Interviewer: This site on a Niabella N-acetyltransferase domain-containing protein mixes charged side chains, exposed backbone and hydrophobic patches. A binder has to cover the oily parts without stranding polar groups away from water. How does a 65-residue minibinder cope?

The target sequence is: MQNSILRTAAKKDLPAILQLQKLCYLSEAAIYNDDTIEPLTQTIEDLYRSFDNGELFLIAVCNDQITGSVRGVVKKSTGHINKLIVAPSFQNKGIGKQLMTAIETQLAPVNRYELFTGHKSEKNLYLYQKLNYTIYQTRKIHDGLSLVFLEKPGSPLC

The starting binder is: SKKTESDMTEEDFKEAMKLAKKIVRKGADKKTYMKKMIAFLVALGFDDGYAEDYAESLWNYYTRF

Designer: In the model, its first and third helices lie against the target's strands, and its tail reaches a hydrophobic patch. All structures and outcomes here are computed, not measured. Each variant is compared with the parent sequence, meaning the best design so far.

Interviewer: Take F13R with S57N. Binder Phe13 rests against target Lys140, Ile141 and His142, and binder Ser57 against target Arg139. Is the binder improved by these changes?

Designer: It appears not; predicted binding worsens. The asparagine still meets target Arg139, but the new arginine gives up target Ile141 and brings positive charge near Lys140. This pair alone cannot show which change is responsible.

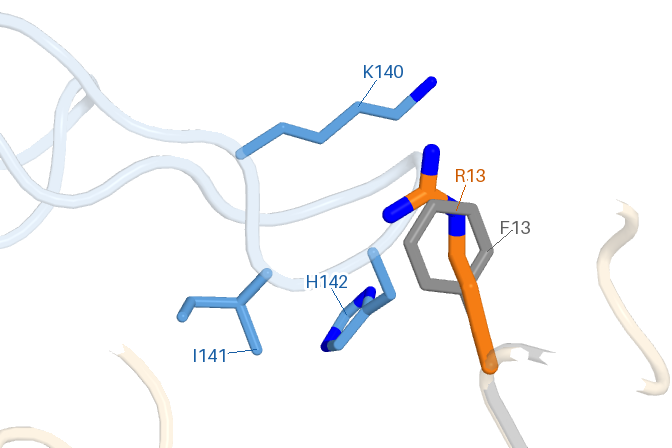
F13R with the old binder laid onto the new pose, showing the old side chain in gray, the new in orange, and target Lys140, Ile141 and His142 in blue. Only one of the repeated predictions is pictured each time, with dashes for its possible hydrogen bonds; only those that persist from model to model count as bonds in the text.

Interviewer: Does F13R alone, replacing that same ring, leave affinity intact?

Designer: Yes, predicted affinity is about the same. Binder Arg13 hydrogen-bonds to the target's Lys140 backbone, and binder Glu10 to its Asp143 backbone, perhaps offsetting the lost packing. That points to S57N as the earlier liability, at least alongside arginine. The parent sequence stays.

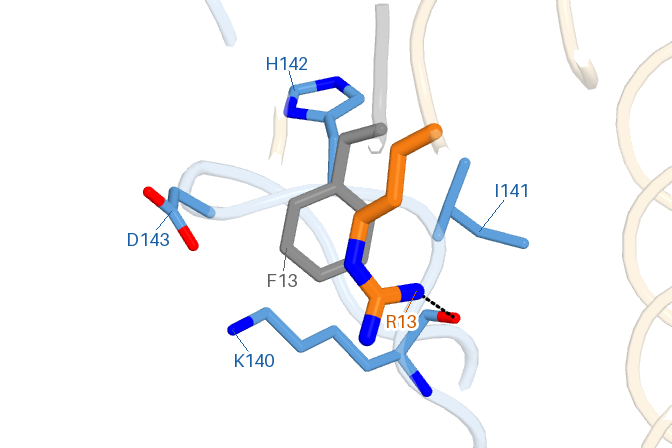
F13R beside target Lys140, Ile141, His142 and Asp143.

Interviewer: Binder Asp53 forms a salt bridge with target Arg139, while binder Phe65 nestles among target Ile37, Pro39, Phe116 and Leu147. Does D53A with F65M do anything to binding at all?

Designer: Yes, it greatly weakens predicted binding. Alanine cannot form the bridge, and methionine retains only target Pro39 and Phe116. Either loss could matter.

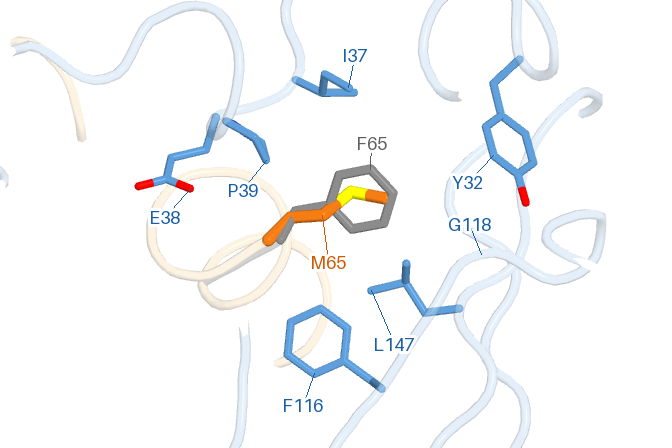
F65M among target Ile37, Pro39, Phe116 and Leu147.

Interviewer: Next to that bridging aspartate, binder Tyr54 lies against target Ile141 and hydrogen-bonds to its backbone. Is D53E with Y54F tolerated without loss of affinity?

Designer: No, predicted affinity falls sharply, and there is no reliable pose from which to read contacts. Phenylalanine lacks tyrosine's hydroxyl, so a missing hydrogen bond is one possible cause.

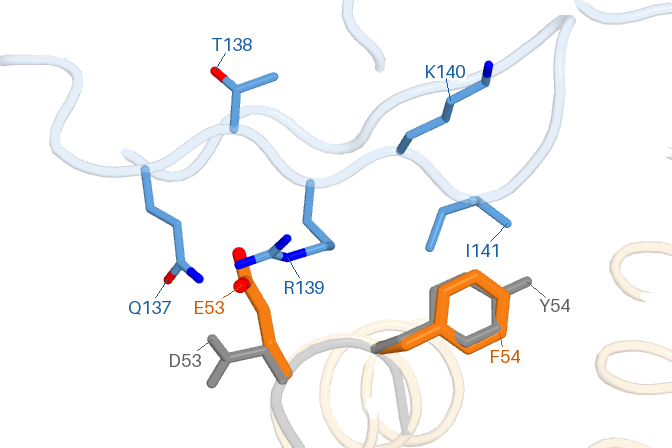
Y54F and D53E laid onto the earlier design's pose, near target Arg139, Lys140 and Ile141.

Interviewer: True or false: F13R with D53E, replacing the ring beside target Ile141 and the aspartate paired with target Arg139, would boost affinity.

Designer: True, predicted affinity goes up, and this becomes the parent sequence. Binder Glu53 keeps the salt bridge, and binder Arg13 lies along target Lys140 and His142. Hydrogen bonds also appear from binder Glu10 to the target's Asp143 backbone and from binder Lys21 to target Thr36. Since F13R alone is neutral, glutamate's longer reach may help, though the two changes could depend on each other.

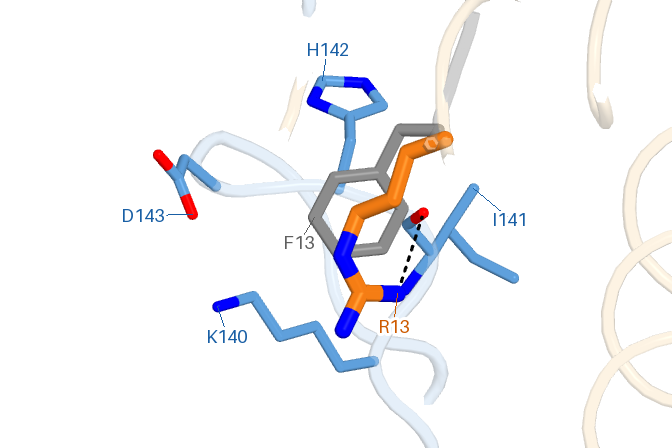
F13R near target Lys140, Ile141, His142 and Asp143.

Interviewer: Binder Tyr62, in the third helix, only grazes target Glu38. Is the binder improved by Y62F?

Designer: It appears not; modelled binding worsens. The new ring is just as peripheral, so local contacts explain little. Binder Lys21 and Tyr61 lose their links to target Thr36 and Ile37, which may reflect a shift in seating.

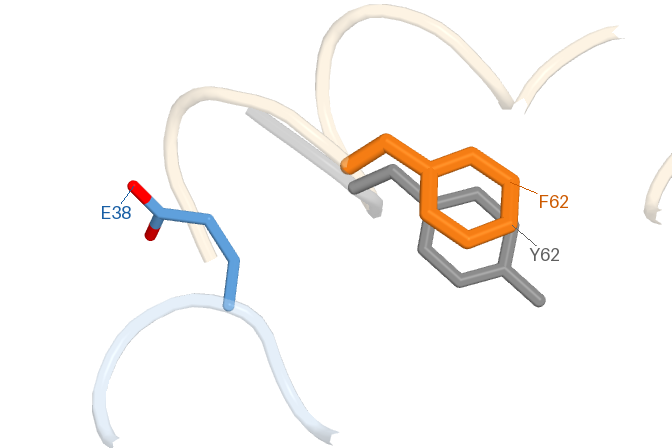
Y62F beside target Glu38.

Interviewer: Binder Glu10 hydrogen-bonds to the backbone of target Asp143, despite their like charges, and binder Leu58 leans on target Ile141. Does E10Y with L58F leave affinity intact?

Designer: No, predicted affinity drops steeply, and the binder cannot be placed with confidence. Two bulky rings might crowd the interface or disturb the binder's fold, but their effects cannot be separated.

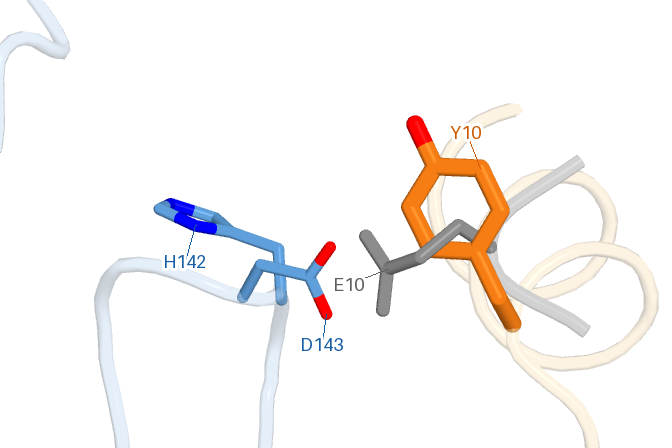
E10Y near target His142 and Asp143.

Interviewer: In the third helix, binder Asn60 sits against target Phe116. Does N60L do anything to binding?

Designer: Yes, it strengthens predicted binding and joins the parent sequence. Leucine touches both Phe116 and Phe149 of the target, and a nonpolar side chain probably suits those rings better than an amide does. Binder Phe65 also gains a backbone hydrogen bond with target Glu38.

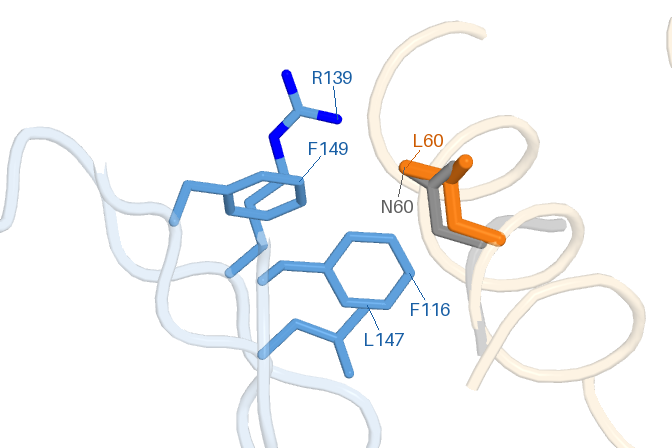
N60L among target Phe116, Arg139, Leu147 and Phe149.

Interviewer: At the binder's tip, Phe65 now contacts target Tyr32, Ile37, Pro39, Gly118 and Leu147. Is F65V tolerated without loss of affinity?

Designer: No, much of the predicted affinity is lost. Valine makes no lasting contact with the target, probably because it is too short to span the patch. Neighbouring binder Arg64 also loses a salt bridge with target Glu55.

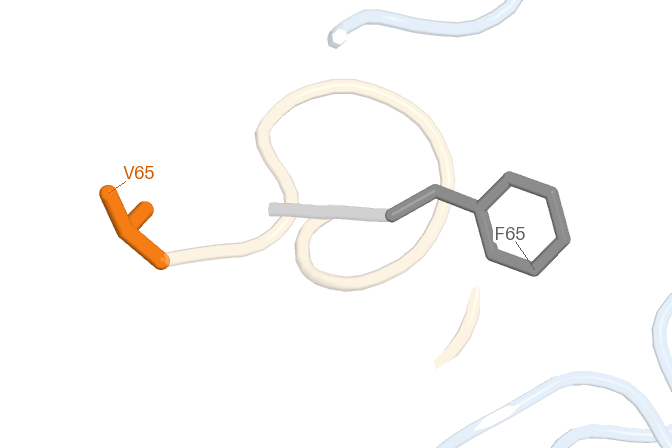
F65V with the old binder laid onto the new pose and no target residue near enough to draw.

Interviewer: True or false: F65L, putting leucine in place of that same ring, would boost affinity.

Designer: False; computed affinity goes down, though less than with valine. Leucine reaches target Ile37 and Pro39 but misses the rest. Being hydrophobic seems insufficient here, and the breadth of the ring probably matters too.

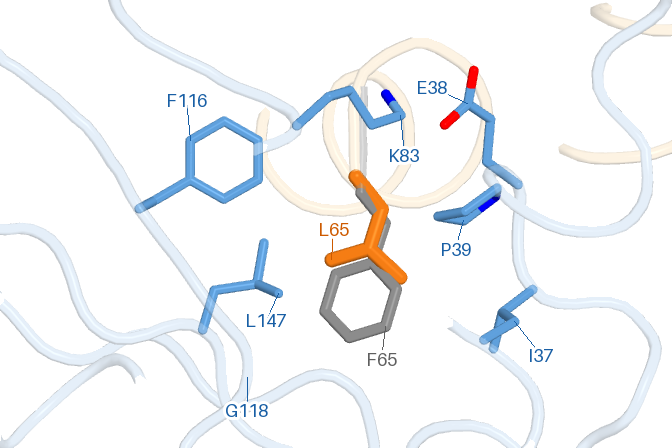
F65L near target Ile37, Glu38, Pro39, Phe116 and Leu147.

Interviewer: In the binder's opening loop, Glu5 now just brushes target Lys140. Is the binder improved by E5L?

Designer: It appears not; predicted binding is far worse. Leucine finds no stable partner, and binder Arg13 and Phe65 lose their hydrogen bonds to target Lys140 and Glu38. So faint an original contact hardly explains this, although the acid may help balance the positive charge nearby.

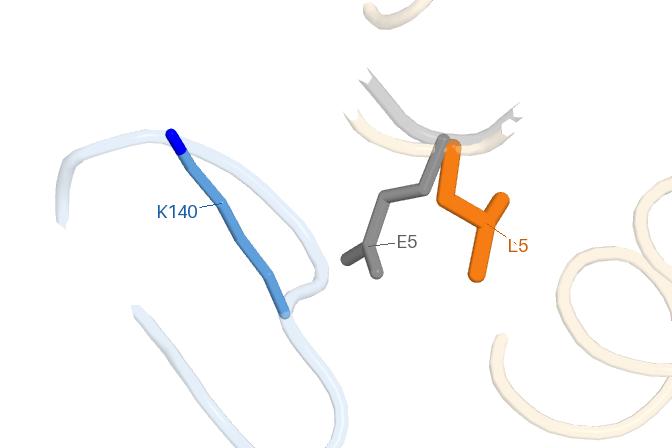
E5L near target Lys140.

Interviewer: Binder Arg13 and Tyr54 hydrogen-bond to the target backbone at Lys140 and Ile141, respectively. Does R13K with Y54F leave affinity intact?

Designer: No, modelled affinity drops a long way. The lysine still touches target His142 and the phenylalanine target Ile141, but both hydrogen bonds are gone. Both variants containing Y54F fare very poorly, which suggests that the hydroxyl matters, though neither isolates it.

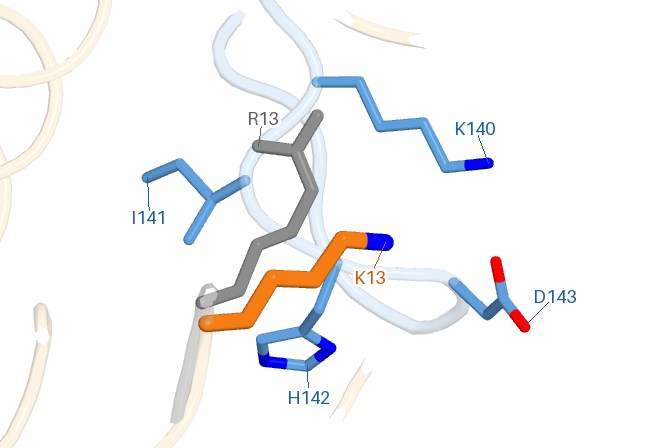
R13K beside target Lys140, Ile141, His142 and Asp143.

Interviewer: Binder Arg25, in the first helix, skims target Thr36 and Thr41, while binder Glu53 rests on target Arg139. Does R25E with E53P do anything to binding?

Designer: Yes, it severely weakens predicted binding. The new glutamate has no consistent contact, and proline scarcely reaches target Arg139. Proline may distort the third helix, which would fit binder Tyr54 losing its packing against target Ile141, but the charge reversal could contribute as well.

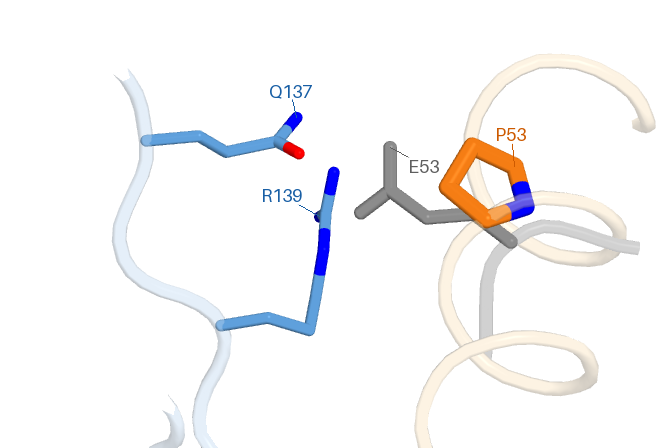
E53P near target Gln137 and Arg139.

Interviewer: Binder Lys21 is now only just in contact with target Thr36, and binder Leu58 sits on target Ile141. Is K21R with L58S tolerated without loss of affinity?

Designer: No, the predicted loss is large. Arginine stays as marginal as lysine, while serine hardly meets target Ile141, and binder Met17 slips off it too. A small polar residue probably leaves a gap in that hydrophobic cluster, though the pair cannot settle the cause.

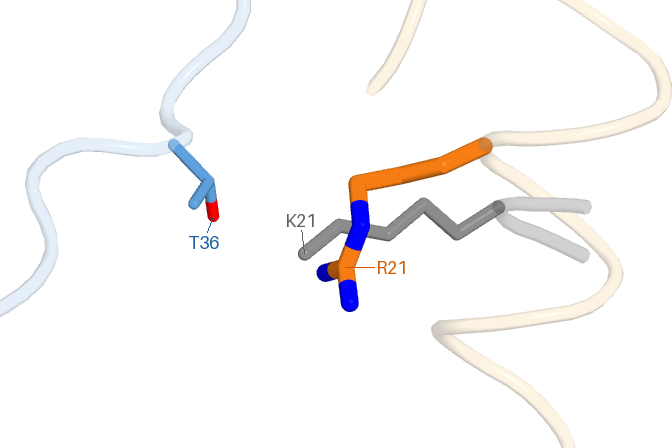
K21R near target Thr36.

Interviewer: True or false: Y54K with F65L, replacing the binder's rings at target Ile141 and at the patch around target Pro39, would boost affinity.

Designer: False; computed affinity falls greatly. The new lysine hydrogen-bonds to the target's Lys140 backbone but leaves Ile141. Leucine touches target Ile37, Pro39 and Phe116, missing Tyr32, Gly118 and Leu147. F65L alone costs less, so Y54K probably adds to the damage.

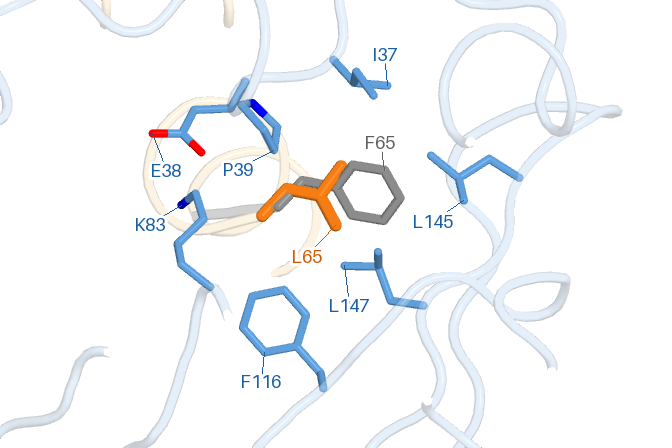
F65L among target Ile37, Glu38, Pro39, Phe116 and Leu147.

Interviewer: Binder Glu10 and Arg13 hydrogen-bond to the target backbone at Asp143 and Lys140, each near a like charge. Is the binder improved by E10K with R13F?

Designer: It appears not; predicted binding is about level, so the parent sequence stays. Lysine only grazes target Asp143, while the restored phenylalanine covers target Lys140, Ile141 and His142. Regained packing and reduced repulsion may make up for the lost hydrogen bonds.

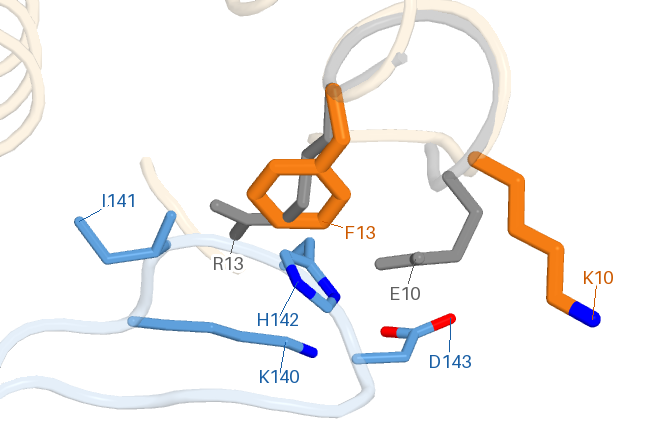
R13F and E10K beside target Lys140, Ile141, His142 and Asp143.

Interviewer: With binder Glu5 at the fringe of target Lys140 and binder Glu10 on target Asp143, does E5K with E10D leave affinity intact?

Designer: No, predicted affinity drops. The lysine holds no steady contact, and the shorter aspartate keeps its charge near target Asp143 without the hydrogen bond or packing. That could be repulsion without compensation, though removing the acid from binder position 5 may also hurt.

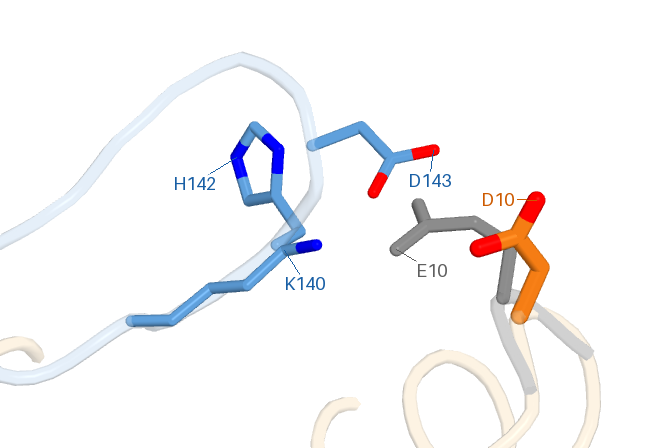
E10D near target Lys140, His142 and Asp143.

Interviewer: Binder Arg13 lies along target Lys140 and His142, and binder Lys21 at the edge of target Thr36. Does R13Y with K21T do anything to binding?

Designer: Yes, it weakens modelled binding. Tyrosine covers target Lys140, Ile141 and His142 without arginine's backbone hydrogen bond, and threonine has no lasting contact. Phenylalanine makes the same contacts in a neutral variant, so the extra hydroxyl or K21T could be responsible.

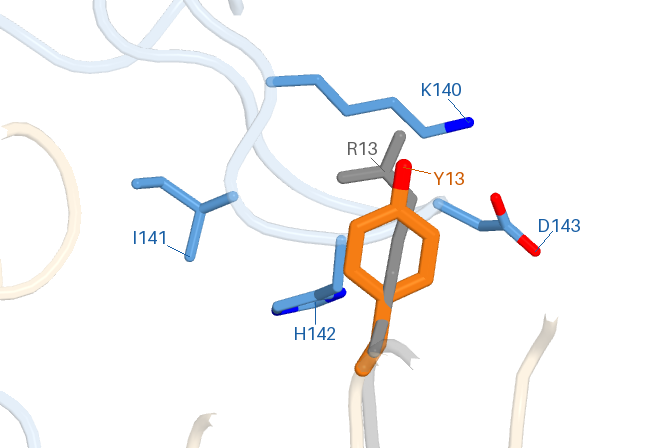
R13Y beside target Lys140, Ile141, His142 and Asp143.

Interviewer: Which design comes out best overall?

Designer: The one carrying F13R, D53E and N60L. It is predicted to bind far better than the starting binder, with a confidently modelled interface.

Its sequence is: SKKTESDMTEEDRKEAMKLAKKIVRKGADKKTYMKKMIAFLVALGFDDGYAEEYAESLWLYYTRF

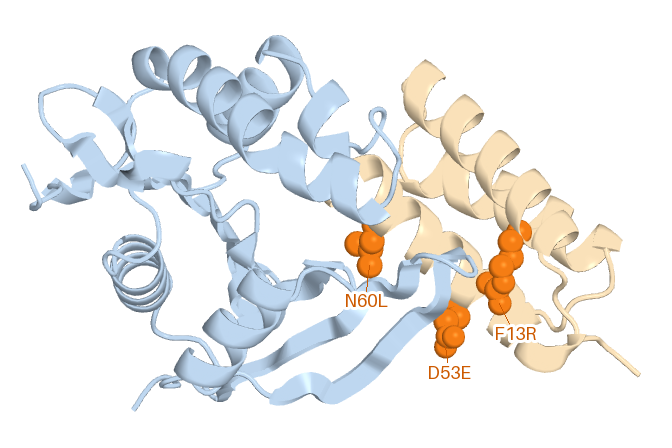
The whole final complex, with the target pale blue, the binder pale orange and the side chains changed by F13R, D53E and N60L as orange spheres.

Interviewer: So what does this target want from a binder?

Designer: The predictions favor hydrophobic cover edged with hydrogen bonds to exposed backbone. Binder Met17, Tyr54, Leu58 and Tyr61 surround target Ile141, with Tyr54 also bonding to its backbone. Binder Leu60 supplies a nonpolar partner for target Phe116 and Phe149, and the broad ring of binder Phe65 spans the patch around target Ile37, Pro39 and Leu147.

Around that core, they favor binder Glu53 and a small Ser57 beside target Arg139, and keeping the acidic binder Glu5. Binder Glu10 and Arg13 are long enough to reach the target backbone, although lysine and phenylalanine together serve about as well. Binder Arg64 pairs with target Glu55.

They disfavor smaller aliphatic residues at binder position 65, leucine at 5, and removing the hydroxyl at 62. Less certainly, because the evidence comes from paired changes, they argue against replacing binder Tyr54, putting serine or phenylalanine at 58, and putting alanine or proline at 53.